User: The target is the RNA polymerase sigma factor CarQ from Myxococcus xanthus.

Target sequence: MERFRDGAQDAFEDLFARHAPRVQGFLARMVRNGALAEDLLQATFLSVIRSRGRYEPGTRFIPWLMTIAANAARDALRHQRHVDAYASREDTATPASAAPDDSDPSLRRHLLDALQQLHPDHREAVVLSKVEGWSFEEIGALRGISPGAARLRAHRGYEKLRELLGELELEVAR

Starting minibinder: MNKFDKFFLKYLREMREYVRLYKKVEKVLSKGGSDEKLYKKFNKAYKRFKKARKKFDEILEED

Predicted structure:
Amino acid sequence: MERFRDGAQDAFEDLFARHAPRVQGFLARMVRNGALAEDLLQATFLSVIRSRGRYEPGTRFIPWLMTIAANAARDALRHQRHVDAYASREDTATPASAAPDDSDPSLRRHLLDALQQLHPDHREAVVLSKVEGWSFEEIGALRGISPGAARLRAHRGYEKLRELLGELELEVAR
Amino acid sequence: MNKFDKFFLKYLREMREYVRLYKKVEKVLSKGGSDEKLYKKFNKAYKRFKKARKKFDEILEED
């Protein structure tokens, strides 16, 4: 961040290249539409540029970056709810991240689809806690709720995931 | 890869293999046939699938 202040556009490009895949992965878990996820990625890094003078020394960069991304996703999900009330449209083009033998793009799509079936607040708590490693204190601080309330949101998301998997297992057993 | 993705994808992969074999067993049985090698493969896939589900549930319960 300090080199960023000194007009080092190379420093921004380095931050983007280093962290964009992580932010994209988070956004892909939060929103259904791949084009929307790309727009939110760009909006997140534009907010980083705009906020560079407000970055507090001693604050860890990744939690700060993810806070910006989480807020962008939340705002988009609230807006999407209003848009869905007037028009029904779905763009399903989703970037696939392929890893060697264990990362089948179709399986990753199913993982993302399962997360999309969670309530947005519960989905956020699940992803921040299980994927990003946040404590419930940190999630609570992000949303102005107690750590216990943040834990309940995550627990409700876990319960829904187990329910969805249980329903699938019962269908197969028939 | 983080633990959530790792064990969720493992579960989904094992479930897909279990379902694939389930459908093959169903086809053999519907024709009045028998295939002991297929049944052994199916039973092993079922055990791996249940183990993967248990591990994913444990990951969800970790704080």
């Amino acid at each position: 961040m300090e080199r960023f202040r000194d007009g080092a556009q190379d420093a921004f490009e380095d931050l983007f290249a280093r962290h964009a895949p992580r932010v994209q992965g988070f956004l892909a878990r939060m929103v259904r539409n791949g084009a929307l996820a790309e727009d939110l990625l760009q909006a997140t890094f534009l907010s980083v540029i705009r906020s560079r003078g407000r970055y507090e020394p001693g604050t860890r960069f990744i939690p700060w970056l993810m806070t910006i991304a989480a807020n962008a996703a939340r705002d988009a999900l609230r807006h999407q709810r209003h848009v869905d009330a007037y028009a029904s449209r779905e763009d399903t083009a989703t970037p696939a991240s392929a890893a060697p033998d264990d990362s089948d793009p179709s399986l990753r799509r199913h993982l993302l689809d399962a997360l999309q079936q969670l309530h947005p607040d519960h989905r956020e708590a699940v992803v921040l806690s299980k994927v990003e490693g946040w404590s419930f204190e940190e999630i609570g601080a992000l949303r102005g709720i107690s750590p216990g309330a943040a834990r309940l949101r995550a627990h409700r998301g876990y319960e829904k995931l187990r329910e969805l998997l249980g329903e699938l297992e019962l269908e197969v057993a028939r | 890869m983080n633990k959530f993705d790792k064990f969720f994808l493992k579960y989904l992969r094992e479930m897909r293999e279990y379902v694939r074999l389930y459908k093959k067993v169903e086809k053999v049985l519907s024709k009045g046939g028998s295939d002991e090698k297929l049944y052994k493969k199916f039973n092993k896939a079922y055990k791996r699938f249940k183990k993967a589900r248990k591990k994913f549930d444990e990951i969800l319960e970790e704080d």

Advisor: All structures and binding changes here come from computational predictions, not measurements.

User: What does D63E do to the binder?

Advisor: The predicted effect is neutral. At the binder's tail, the longer glutamate keeps the salt bridge to target R151 and reaches target F136, but binder D5 loses its salt bridge to target R108. The starting sequence remains the best design so far.

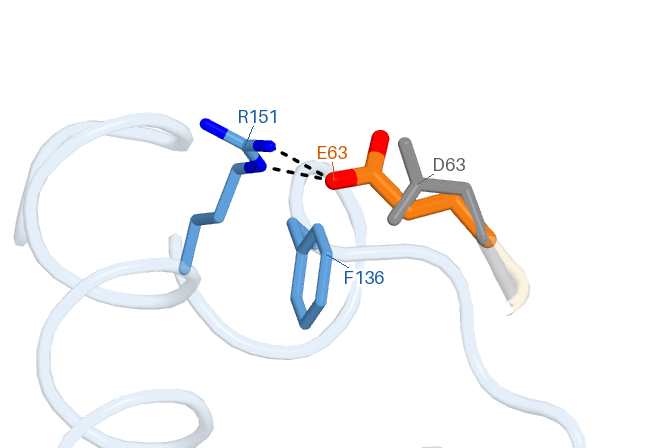
D63E beside target F136 and R151, with the old side chain gray, the new one orange and target residues blue. Dashes in these pictures mark polar contacts in a single prediction; the discussion ignores those that don't recur across predictions.

User: What about F56V, in the second helix?

Advisor: Predicted binding hardly changes, and the edit is not kept. Valine still touches target L165, suggesting that this contact does not require an aromatic ring.

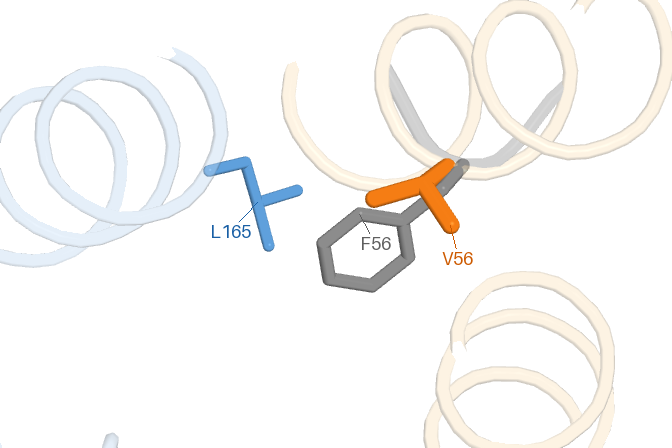
F56V next to target L165.

User: How does D5E/R53L/D63W fare?

Advisor: The predicted effect is strongly negative. The original residues form salt bridges with target R29, R108, E169 and R151, and two of the edits remove a charge. That may matter, but the mutant cannot be placed reliably on the target, so the cause is unclear.

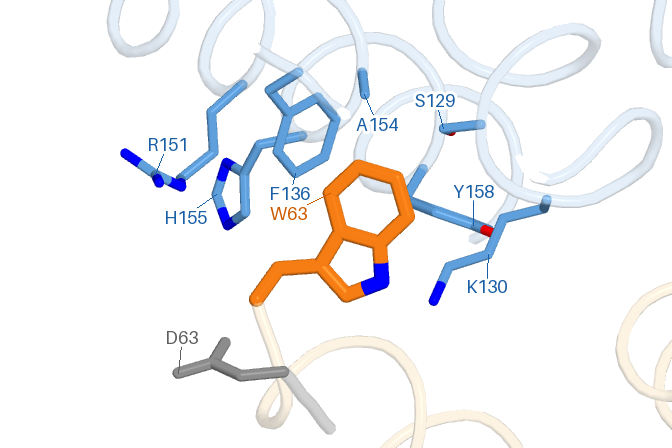
D63W near target K130, F136 and R151, with the earlier binder superposed on the mutant's pose.

User: And F4Y/F8L/M15W, in the first helix?

Advisor: Its predicted effect is probably negative. Y4 loses the phenylalanine's contacts with target L115 and V126, and L8 keeps target L111 but no longer reaches A114 or L161. W15 adds target V172, which may not make up for the thinner hydrophobic packing.

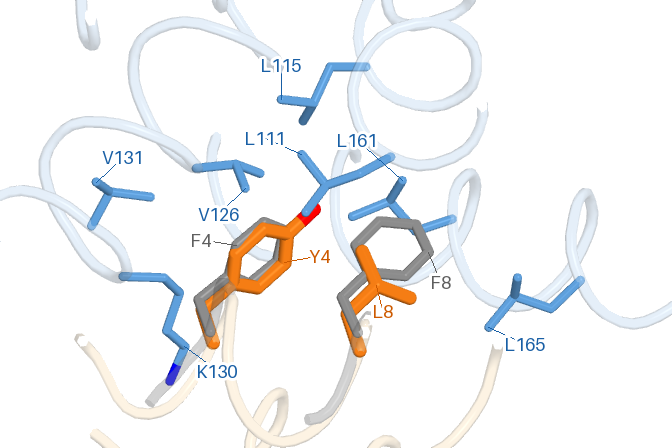
F4Y and F8L among target L111, L115, V126 and L161.

User: Does I59V matter?

Advisor: It comes out neutral in the prediction and is left behind. This second-helix residue has a backbone hydrogen bond with target K130, which survives the shorter side chain.

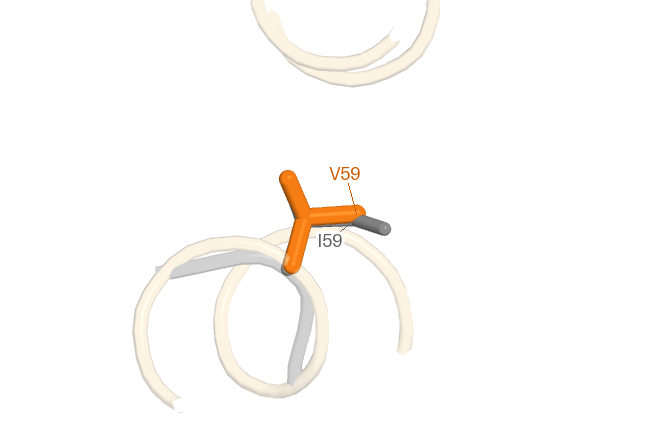
I59V, with no target residue near enough to show.

User: What happens with R13K?

Advisor: Essentially no change is predicted, so R13 stays. Lysine preserves both the positive charge and the contact with target L107 at this first-helix position.

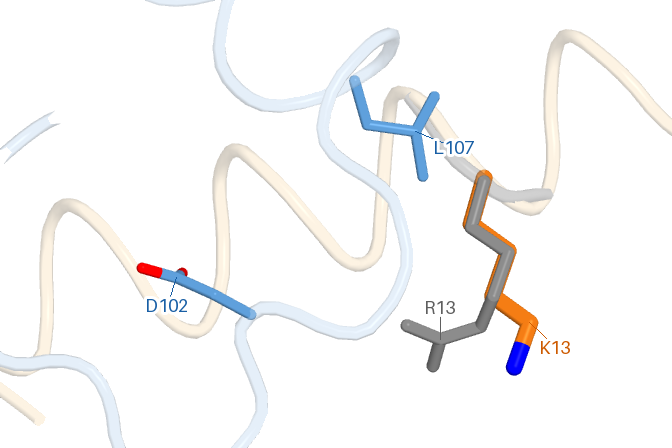
R13K beside target D102 and L107.

User: How about L9N/L12W/L60M?

Advisor: This mutant has a large negative predicted effect. Binder L9 and L12 originally rest against the target patch around L107 and L111, while L60 meets target Y158. A polar asparagine or bulky tryptophan could disrupt that fit, but the new binding arrangement is too uncertain to tell.

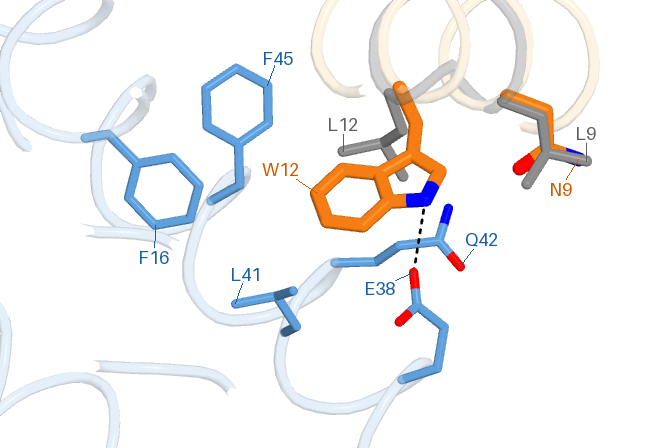
L12W and L9N near target F16, L41 and F45, with the earlier binder overlaid on the new pose.

User: What does N2F/F4E/L12R give?

Advisor: A strongly negative predicted effect, with no dependable placement of the binder. N2 originally touches target V131, F4 nestles among target L115, V126 and L161, and L12 meets target L107 and L111. Putting charges into those hydrophobic sites is plausibly costly, though no edit is isolated.

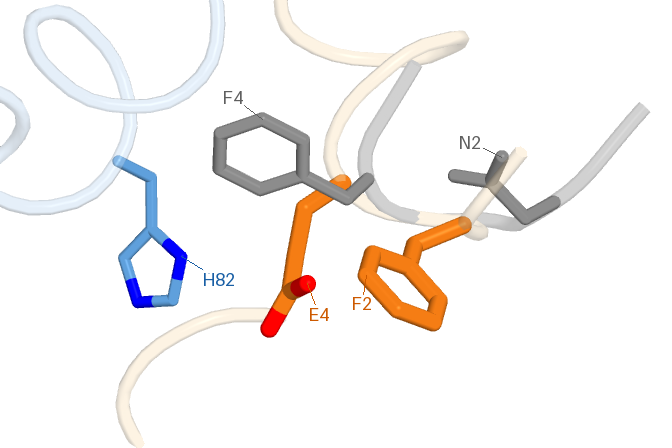
F4E and N2F near target H82, with the earlier binder aligned to the new pose.

User: And M1Q/D5Q/I59D?

Advisor: The predicted effect is negative. Q5 trades salt bridges with target R29 and R108 for hydrogen bonds to R29 and D101 and a contact with L111. Position 1 has little contact either way, and D59 retains the backbone bond with target K130. Losing the charge beside two arginines is one possible cause; binder F4 and F8 also lose some packing.

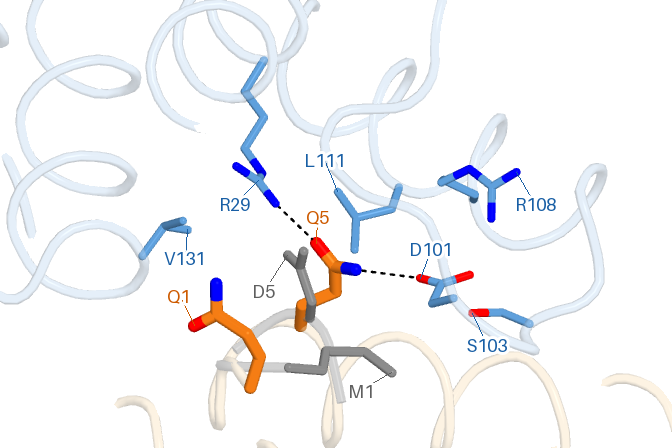
D5Q and M1Q with target R29, D101, S103 and R108.

User: What comes of R16M?

Advisor: The prediction is about level, and the edit is dropped. This first-helix arginine has a salt bridge to target D104, a hydrogen bond to S106 and a contact with L107. Methionine instead leans on target H110 and V172, apparently an even trade.

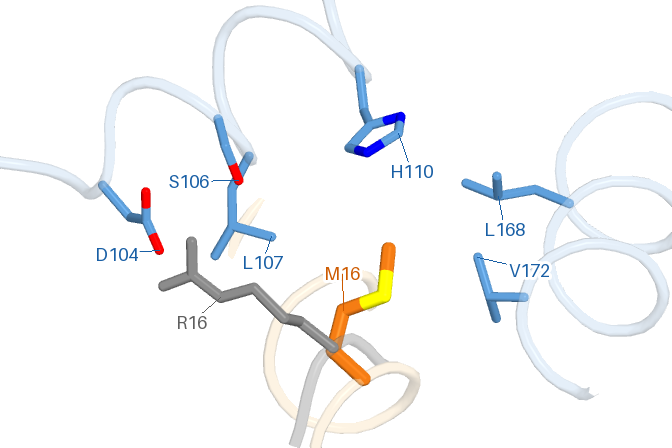
R16M amid target D104, S106, H110 and V172.

User: How does F8Y/Y22H/R53K do?

Advisor: The predicted effect is positive, making this the best design so far. Y8 keeps target L111, exchanges A114 and L161 for H110 and L165, and hydrogen-bonds to H110. Tyrosine may suit a hydrophobic site with a polar rim. K53 preserves the salt bridge to target E169, and position 22 still only grazes the target. The credit belongs to the three edits together.

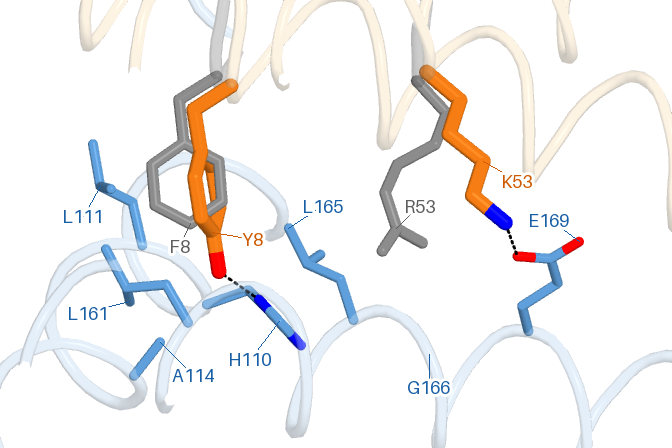
F8Y and R53K with target H110, L111, L165 and E169.

User: What if L9Y is added to that design?

Advisor: The predicted effect is slightly positive, and the edit carries forward. In this background L9 touches only target L107, whereas tyrosine also spans R108 and L111. The larger ring seems to recover contacts that leucine makes in the starting design.

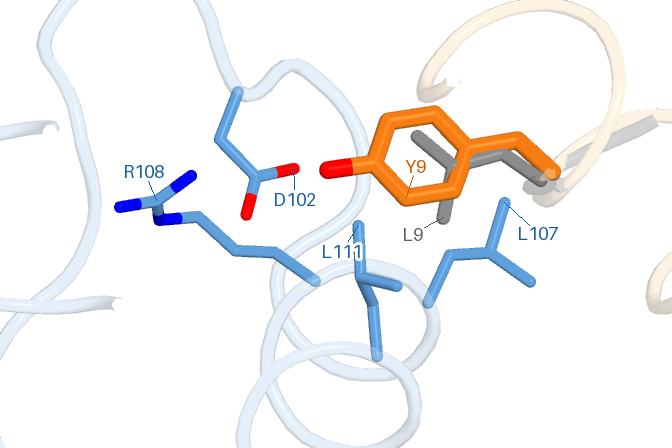
L9Y alongside target L107, R108 and L111.

User: What about Y11T/L21V/K53F?

Advisor: The prediction is probably negative for this mutant. T11 still touches target L165, and position 21 stays off the interface. F53 gives up the salt bridge to target E169 for contact with L165, which may be a poor exchange.

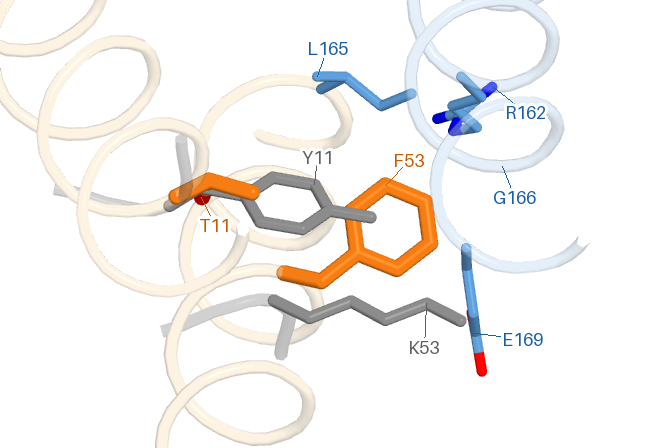
K53F and Y11T near target L165 and E169.

User: Does N43A change anything?

Advisor: It has a small positive predicted effect and joins the best design so far. Neither residue makes lasting contact with the target, so the interface does not explain it. Alanine favors helices and might steady the binder's second helix.

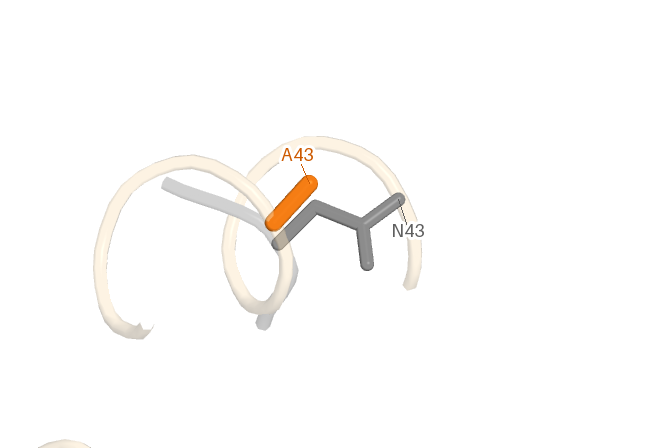
N43A, with no target residue within drawing range.

User: How does N2S compare?

Advisor: Its predicted effect is neutral, so N2 stays. Serine maintains this loop's contact with target V131, and contact shifts elsewhere bring no clear benefit.

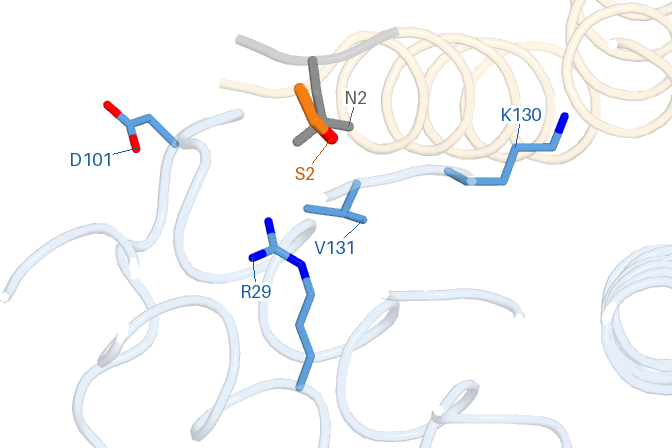
N2S near target R29, D101, K130 and V131.

User: And N2L, at the same position?

Advisor: Here the predicted effect is negative. Leucine also touches target V131, but binder R16 loses its hydrogen bond to target S106, and binder L60 its backbone bond with target K130. Since asparagine and serine fare alike, a small polar residue may suit this loop better.

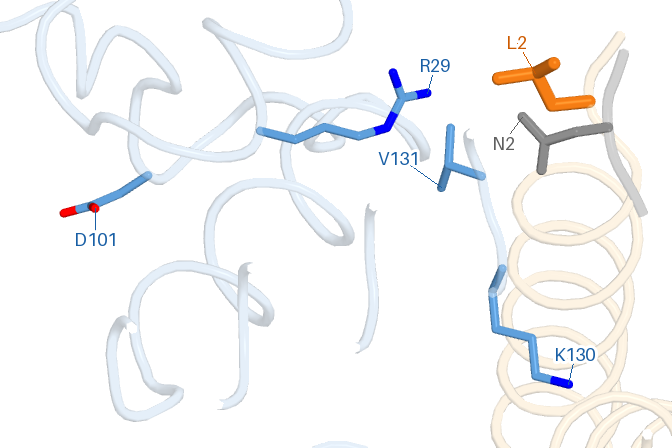
N2L near target R29, D101, K130 and V131.

User: What does K53A do?

Advisor: A negative effect is predicted. Alanine loses the salt bridge to target E169 and offers no replacement, while binder E61 ends up near the like-charged target E159. Together with the mutants carrying leucine or phenylalanine here, this single edit suggests that position 53 benefits from a positive charge.

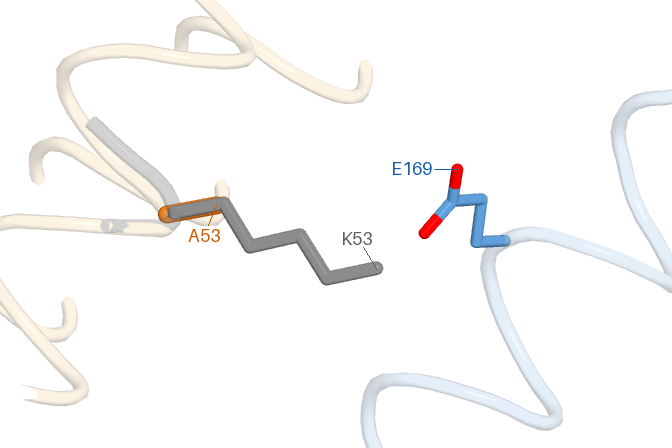
K53A opposite target E169.

User: Which design is best overall?

Advisor: The one carrying F8Y/L9Y/Y22H/N43A/R53K. It is predicted to bind far better than the start, with moderate confidence in its modelled interface.

Final sequence: MNKFDKFYYKYLREMREYVRLHKKVEKVLSKGGSDEKLYKKFAKAYKRFKKAKKKFDEILEED

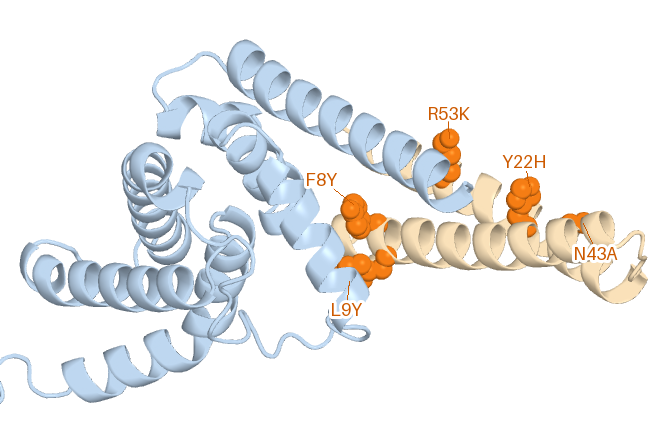
The final complex, with the target pale blue, the binder pale orange and the changed side chains as orange spheres.

User: What does this target want from a binder?

Advisor: The predictions favor a hydrophobic helical face with polar partners at its edges. On the binder's first helix, F4 fits among target L111, V126 and L161, while Y8, Y9 and L12 cover the target's L107, H110 and L111 patch, with Y8 adding a hydrogen bond. Binder Y11, M15, V19 and F56 extend the packing along target L165, L168 and V172, although valine serves about as well at 56.

Around that face, they favor a basic residue at binder position 53 for target E169, probably aspartate at 5 for target R29, and a small polar residue at 2. The binder's C-terminal end holds target K130 through backbone hydrogen bonds, and binder D57 and E61 pair with target R162. Away from the interface, alanine at 43 is mildly preferred.

The predictions argue against removing the charge at 53 or placing leucine at 2. Less certainly, because those edits come in groups, they also disfavor neutralizing 5, shrinking 8, putting a small polar residue at 9, crowding 12, or burying charges at 4 and 12.